Client: My target is a bacterial carboxymuconolactone decarboxylase.

Target sequence: MTEFRIHDETTAPESARPILETAKANYGFLPNLLGELAESPAALEAYTTLNAIMAKTDLSPAEQQIVLLTVSFENRCEYCVSAHTAIAGQTDLGDDAIEAIRAGKPLADSRQEALAAFTRQVVRERGWVEDADVKAFLDAGFTKANVLDVIVGVGMKTLSNYANHIAETPLDDAFAPVAWRADEAA

Starting minibinder: KMSKYQKKQKEYAEKKLEELKKLGKGPELVEMFEKFLDDVDKYDDDNFLYEYFKLIYYYKEFKKSQ

Co-folded model of the target and the binder:
């Protein structure tokens, strides 16, 4: 098994260090994912840039977490489902919705479920969704811009989900109380 | 008011505080944990997670130095 170092702002390649410093200031700690991505300053920059861009969409903070949790669930990324559970718990998404995503079950709210369902189809079909899937998403009150916003979230989490799979990223202590295991949802 | 997941984070912080008190070391960190738990219901959503993350970071750094 190839081991990937978890860098900090003192061990990382020089070009990655400012990005890690900003992340540490913003989060209050340095998530293991970011320290690991710093092995490639380009990968770290790509991820943190996509995260900032995702926050600029007109999806609400709760809707952003529906997308990010759903992609991570579909890809079976234990790290990212755990991390986004912590973040989603800070939004008005609600416990029942978070629990439903973690269990692979439909969300009770029809607008939230339309977002989760569309996101699932985008991931499962690698973008080859049916016309009916797009229509159902739009009929729920989302926009064509939101179709592309979901794709931003899919790109962001595919980057981190795949990095975590390859590197076997250990879960941070901060995420331990909300940890998710893929075998519990199966 | 607190989400199920915020409650789990609060409980985790309580457990770490108990561990610190059993060690009999780190009085400044103990005070940080006690302040966080005293204020836990007063944080808005963004501040709760930030303060929680920072607290666990300091706990981890303290344990490394032991």
């Amino acid at each position: 098994m190839t081991e990937f170092r978890i860098h900090d702002e003192t061990t990382a390649p020089e070009s990655a260090r400012p990005i890690l410093e900003t992340a540490k200031a913003n989060y209050g700690f340095l998530p293991n994912l970011l320290g690991e991505l710093a092995e490639s300053p380009a990968a770290l920059e790509a991820y943190t840039t996509l995260n900032a861009i995702m926050a600029k969409t007109d999806l609400s903070p709760a809707e952003q977490q529906i997308v990010l949790l759903t992609v991570s669930f579909e890809n079976r990324c234990e790290y990212c489902v755990s991390a986004h559970t912590a973040i989603a718990g800070q939004t008005d998404l609600g416990d029942d919705a978070i629990e439903a995503i973690r269990a692979g079950k439909p969300l009770a709210d029809s607008r939230q479920e339309a977002l989760a369902a569309f996101t699932r189809q985008v991931v499962r079909e690698r973008g080859w969704v049916e016309d009916a899937d797009v229509k159902a998403f739009l009929d729920a009150g989302f926009t064509k811009a939101n179709v592309l916003d979901v794709i931003v979230g899919v790109g962001m989490k595919t980057l981190s989900n795949y990095a975590n799979h390859i590197a076997e990223t250990p879960l941070d202590d901060a995420f331990a109380p909300v940890a998710w295991r893929a075998d519990e949802a199966a | 008011k607190m989400s199920k997941y915020q409650k789990k984070q609060k409980e985790y912080a309580e457990k770490k505080l108990e561990e610190l008190k059993k060690l009999g070391k780190g009085p400044e960190l103990v005070e940080m944990f006690e302040k966080f738990l005293d204020d836990v219901d007063k944080y808005d959503d963004d501040n709760f997670l930030y303060e929680y993350f920072k607290l666990i970071y300091y706990y981890k750094e303290f344990k490394k130095s032991q």

Consultant: All structures and binding outcomes discussed here come from computation, not measurement.

Client: Binder F53, in helix 3, packs against target Y27, F29, A174 and F175. How does F53N affect binding?

Consultant: Predicted binding suffers greatly. Asparagine hydrogen-bonds to the backbone of target Y27 but keeps only the packing on F29. One bond probably cannot replace a ring nestled among aromatic neighbours. The starting design remains the parent sequence.

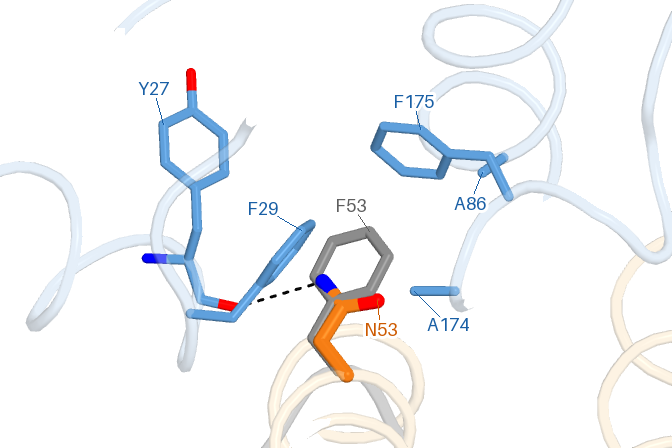
F53N near target Y27, F29, A174 and F175, with the old side chain gray, the new one orange and target residues blue. Dashes in these pictures mark polar contacts in a single prediction; a bond that most other predictions lack is treated as absent in the text.

Client: Binder Q9, in helix 1, grazes target A86, P177 and V178, while binder K60, in helix 3, grazes target D173. Is a mutant combining Q9M, F53N and K60D worth synthesizing for tighter binding?

Consultant: Yes, likely: predicted binding improves, and this becomes the parent sequence. M9 packs on target A86 and V178, and N53 behaves as before. D60 touches target D173 despite their like charges, and binder Y12 and K16 gain a hydrogen bond and a salt bridge, respectively, to D173. Since F53N alone does badly, the other mutations presumably compensate, though their shares cannot be separated.

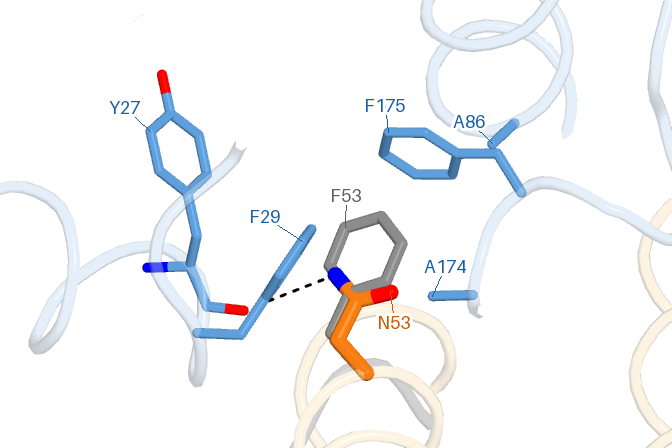
F53N in the triple mutant, near target Y27, F29, A174 and F175.

Client: Binder M32, in helix 2, has no lasting contact with the target. Does M32E sacrifice binding strength?

Consultant: No, predicted strength is preserved. Glutamate makes no lasting contact either, which probably explains the indifference. The parent sequence stays.

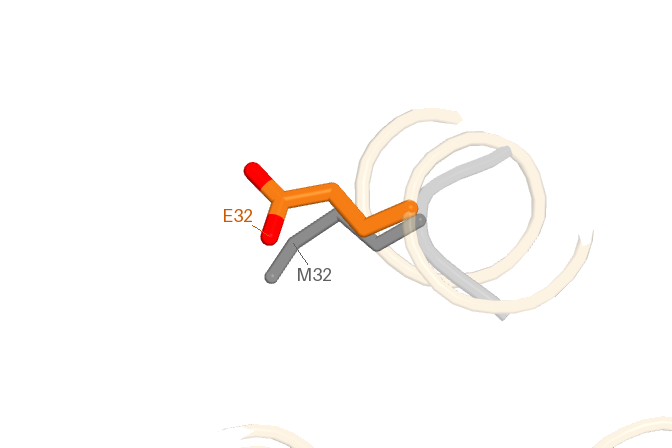
M32E, with no target residue near enough to draw.

Client: In helix 1, binder K4 packs on target D95 and E99, with a backbone hydrogen bond to D95 and a salt bridge to E99. Binder K8 touches target P177 and V178, and M9 touches A86 and V178. What do K4F, K8E and M9Q do together?

Consultant: Modelled binding suffers, so they are dropped. F4 keeps D95 but loses E99, E8 keeps only P177, and Q9 merely brushes the target. Weaker nonpolar packing around target V178 may be responsible, but no mutation is isolated.

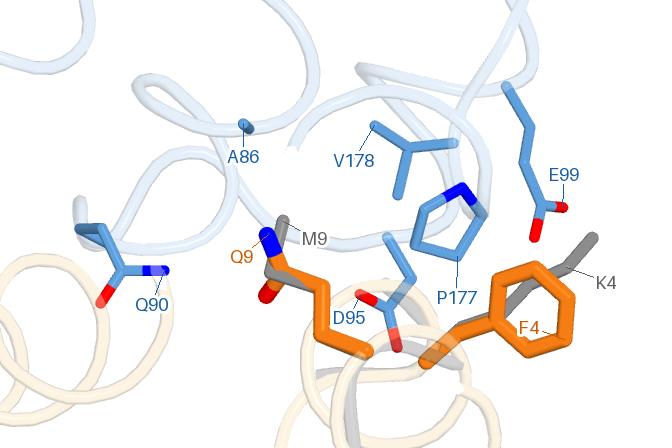
K4F and M9Q near target A86, Q90, D95, E99, P177 and V178.

Client: Binder S3, in a loop, hydrogen-bonds to the backbone of target G89. Is S3N worth making?

Consultant: Probably not; predicted binding looks unchanged. Asparagine makes the same bond, suggesting that either small polar residue serves, although binder Q6 and K8 lose some packing. S3 stays.

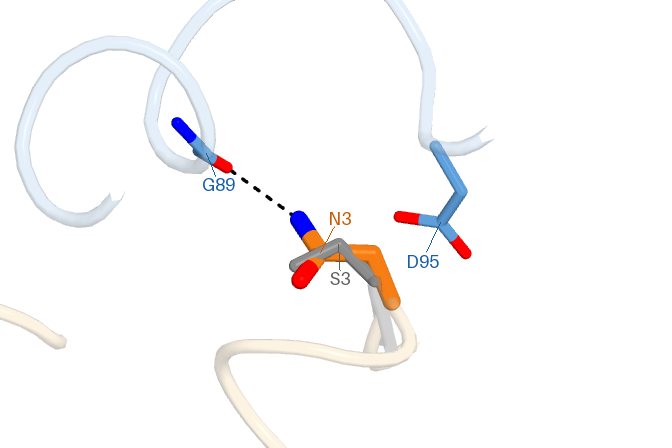
S3N near target G89 and D95.

Client: Does K4I, at the binder lysine touching target D95 and E99, cost binding strength?

Consultant: No, computed strength holds, and the parent sequence is unchanged. I4 keeps the packing and backbone bond to D95. The E99 salt bridge and binder S3's hydrogen bond both disappear, so neither seems essential. Salt bridges often add little when water competes for the charges.

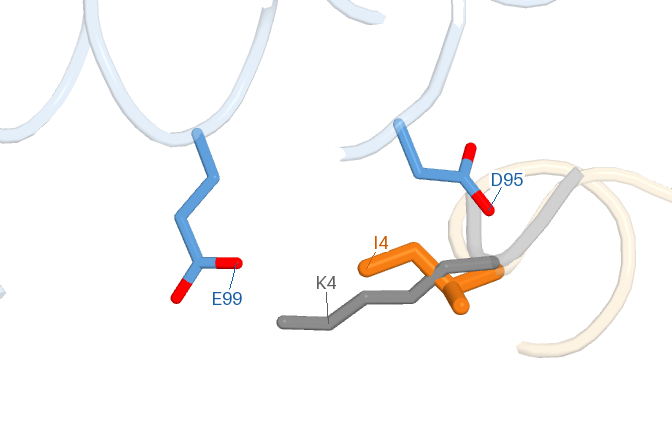
K4I near target D95 and E99.

Client: Binder Q6, in helix 1, packs on and hydrogen-bonds to target Q90. Binder Y12, in the same helix, bonds to target D173 and packs on D173, A176 and P177. Binder Y50, in helix 3, lies against target N26, Y27 and G28. Characterise Q6R, Y12Q and Y50R together.

Consultant: Binding is predicted to suffer, so none is kept. R6 retains the bond without the packing, Q12 touches only P177, and R50 loses G28. Binder S3 and K8 also lose contacts. Giving up two broad aromatic surfaces is a plausible cause, though the blame cannot be divided.

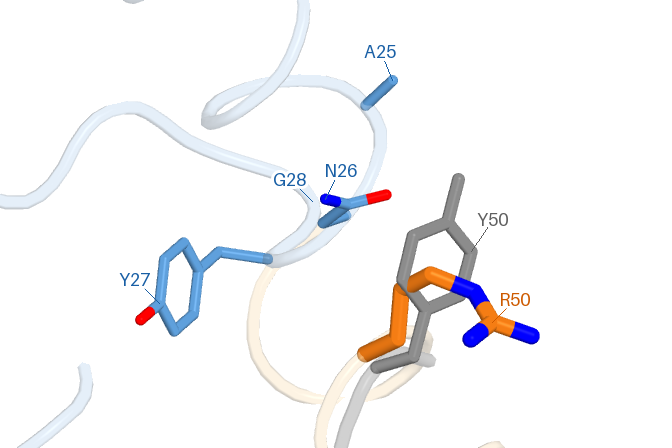
Y50R near target A25, N26, Y27 and G28.

Client: In helix 3, binder I56 packs on target D173 and A174, while Y57 packs on target K24 and F29 and hydrogen-bonds to K24. Is it worth combining I56M and Y57V with Q6N, beside target Q90?

Consultant: No, that mutant is expected to bind worse and is set aside. N6 keeps only its hydrogen bond, M56 only A174 and V57 only F29. Binder S3 and D60 lose contacts too. Valine lacks tyrosine's reach and hydroxyl, but any of these losses could matter.

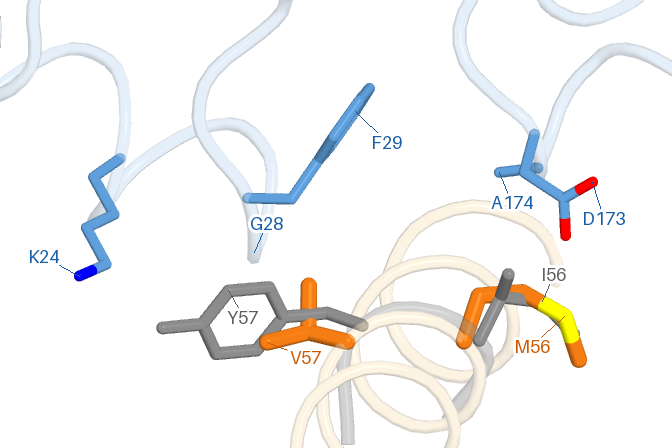
Y57V and I56M near target K24, G28, F29, D173 and A174.

Client: Binder D45, in helix 3, packs against target Q90. Does D45G sacrifice strength?

Consultant: No, predicted strength improves, and this mutant becomes the parent sequence. Glycine scarcely reaches Q90, so no new contact explains the gain. It may spare the cost of stripping water from a carboxylate, or let the helix settle differently.

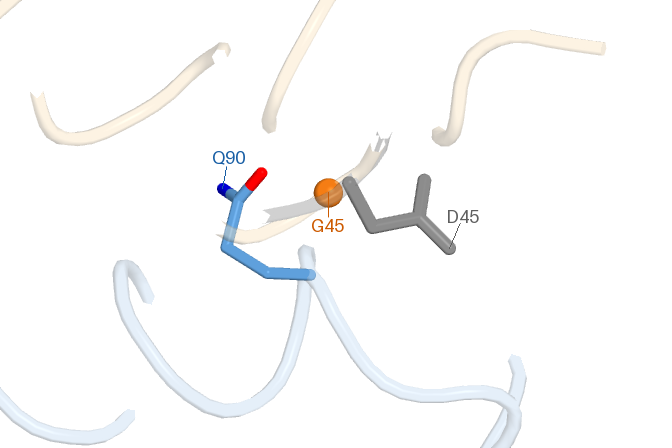
D45G near target Q90.

Client: Binder Y52, in helix 3, packs on target A174 and hydrogen-bonds to its backbone. What is the effect of Y52L?

Consultant: Computed binding suffers, so Y52 stays. Leucine makes no stable target contact, and binder N53 loses its bond to target Y27. Tyrosine's length and hydroxyl probably both help it reach A174.

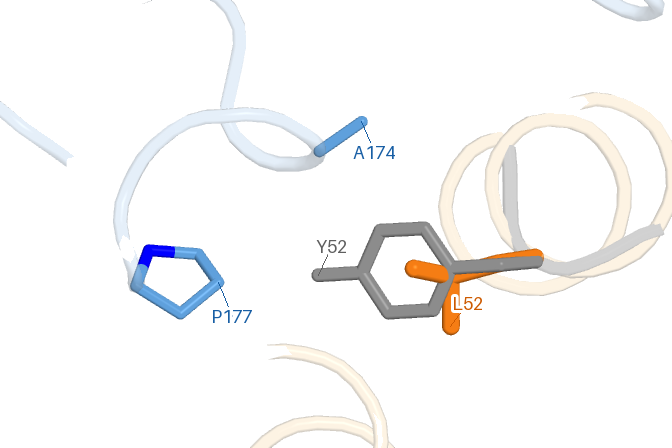
Y52L near target A174 and P177.

Client: Binder L49, in helix 3, packs on target A86, I87 and Q90. Should I synthesize L49E?

Consultant: No, it is predicted to bind far worse, and L49 stays. Glutamate still touches I87 and Q90 but loses A86, while binder M9 loses target V178. A charge is probably costly against this largely nonpolar patch.

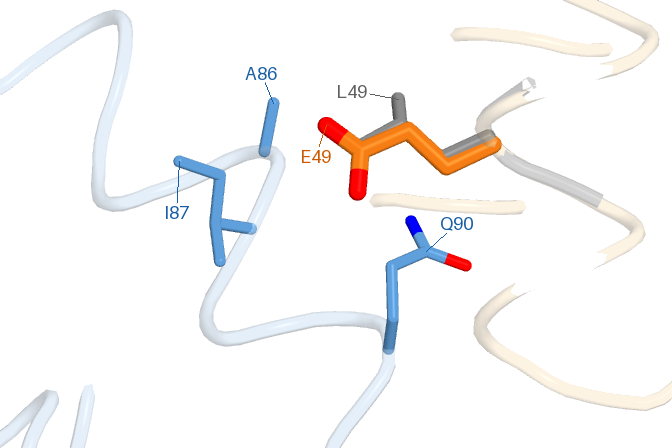
L49E near target A86, I87 and Q90.

Client: Binder Y5, in helix 1, rests on target T85, I98, R102 and V178. Does Y5R give up strength?

Consultant: Yes, a great deal in the predictions, so it is discarded. Arginine keeps T85, I98 and V178 and gains a salt bridge to target E99, but sits near the positive R102. Repulsion and a charge against nonpolar side chains likely outweigh that bridge.

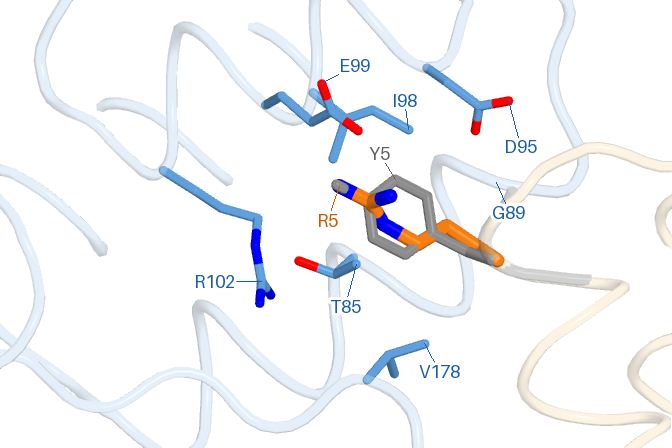
Y5R near target T85, I98, E99, R102 and V178.

Client: Binder K8 now touches target V178, and L49 touches A86, I87 and Q90. Binder N53 packs on target F29 and bonds to the Y27 backbone. How do K8Q, L49N and N53F affect binding together?

Consultant: Modelled binding is essentially unaltered, so the parent sequence stands. Q8 only skims the target, and binder Q6 loses target Q90. N49 hydrogen-bonds to Q90 and the A86 backbone but gives up I87, while F53 packs on F29, A174 and F175. The restored ring may offset losing leucine, or asparagine's bonds may suffice; this mutant cannot distinguish the two.

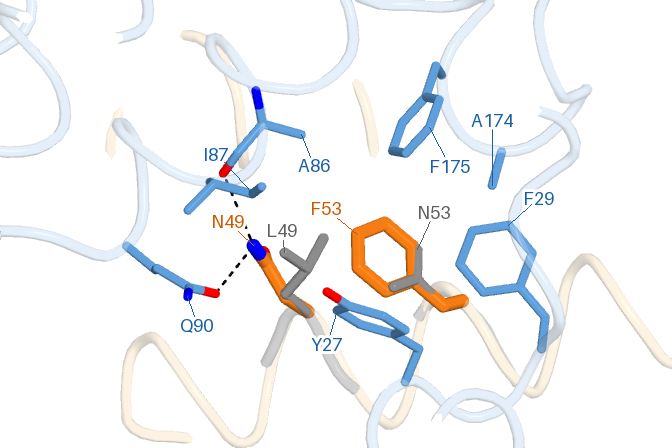
N53F and L49N near target Y27, F29, A86, I87, Q90, A174 and F175.

Client: Is Y5H worth making, at the binder tyrosine on target T85, I98, R102 and V178?

Consultant: No, it is expected to bind worse, so Y5 remains. Histidine keeps three of those partners but loses R102, and binder K8 loses V178. The more polar ring may shed water without packing well enough to repay the cost.

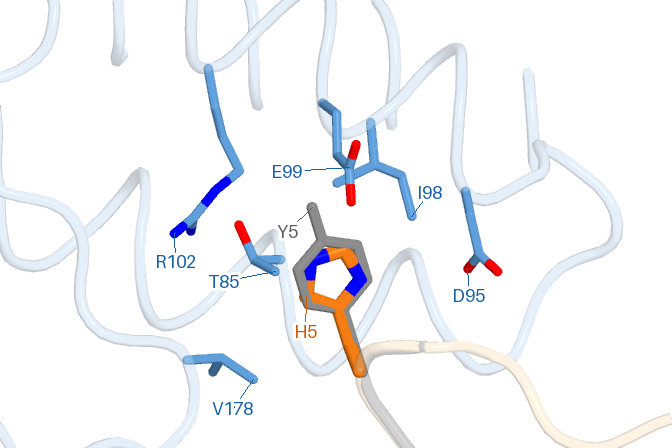
Y5H near target T85, I98, R102 and V178.

Client: Binder Y12 now packs on target D173 and P177 and hydrogen-bonds to D173. Does Y12D sacrifice strength?

Consultant: Yes, predicted strength falls, and Y12 is retained. Aspartate touches only P177. Binder K16's salt bridge to D173 and Y52's bond to target A174 also vanish. As with glutamine here, the shorter side chain misses D173, and its negative charge may add repulsion.

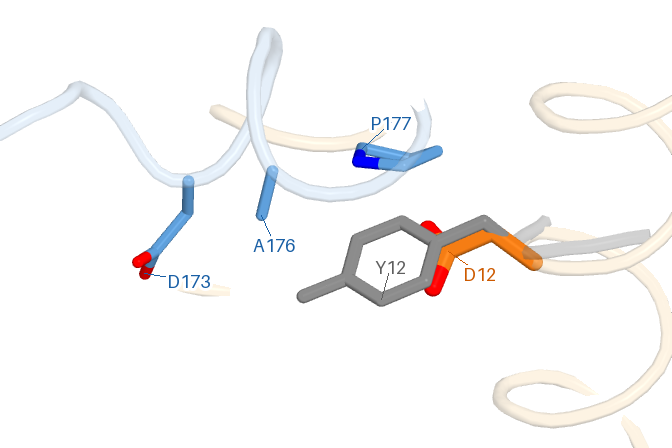
Y12D near target D173, A176 and P177.

Client: What does L49H do, at the binder leucine against target A86, I87 and Q90?

Consultant: Predicted binding suffers badly, so leucine stays. Histidine keeps A86 and Q90 but loses I87, and binder S3 and Q6 lose their target contacts. A rigid polar ring probably fits poorly here, and it lacks the hydrogen bonds that asparagine makes.

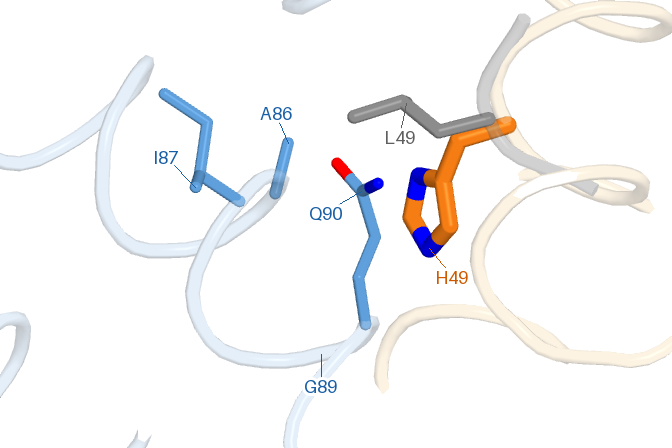
L49H near target A86, I87, G89 and Q90.

Client: Is Y5S worth synthesizing, again replacing the binder ring on target T85, I98, R102 and V178?

Consultant: Probably not; computed binding looks unchanged, and the parent sequence stays. Serine only grazes target T85, G89 and V178, and binder K8 and M9 lose V178. The contacts do not explain this tolerance. Perhaps leaving the site nearly empty costs less than filling it with ill-suited arginine or histidine.

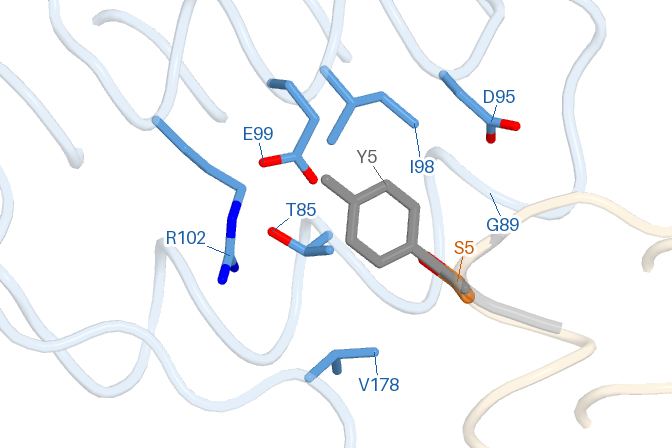
Y5S near target T85, G89, I98, R102 and V178.

Client: Which design comes out best overall?

Consultant: The one carrying Q9M, D45G, F53N and K60D. It is predicted to bind better than the start, with a confidently modelled interface.

Final sequence: KMSKYQKKMKEYAEKKLEELKKLGKGPELVEMFEKFLDDVDKYDGDNFLYEYNKLIYYYDEFKKSQ

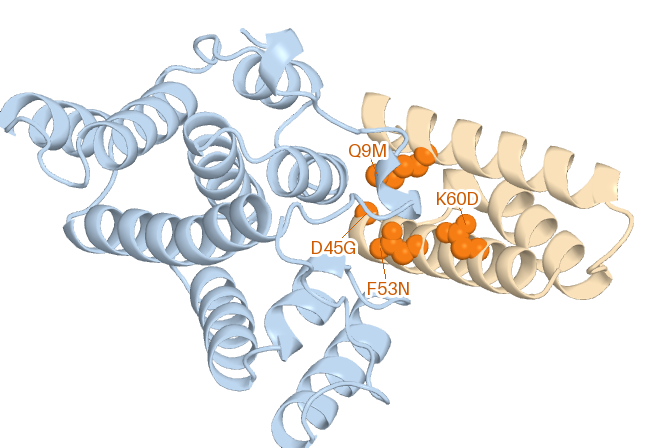
The final complex, with the target pale blue, the binder pale orange and side chains that differ from the start as orange spheres.

Client: So what does this target want from a binder?

Consultant: The predictions favor an interface carried by helices 1 and 3. They favor leucine at binder position 49, against target A86 and I87, and tyrosines at 12 and 52, bonding to target D173 and the A174 backbone. Methionine at 9, Y50, I56 and Y57 look useful for packing, though that evidence comes only from combined mutations. Position 45 does better with glycine than aspartate.

At 53, phenylalanine is strongly favored in the starting design, and asparagine prevails only alongside Q9M and K60D. Position 5 accepts tyrosine or small serine, while 3, 4 and 32 tolerate the single mutations tried.

The predictions argue against glutamate or histidine at 49, arginine or histidine at 5, aspartate at 12 and leucine at 52. They favor side chains that suit all their neighbours over those that merely add a hydrogen bond or salt bridge.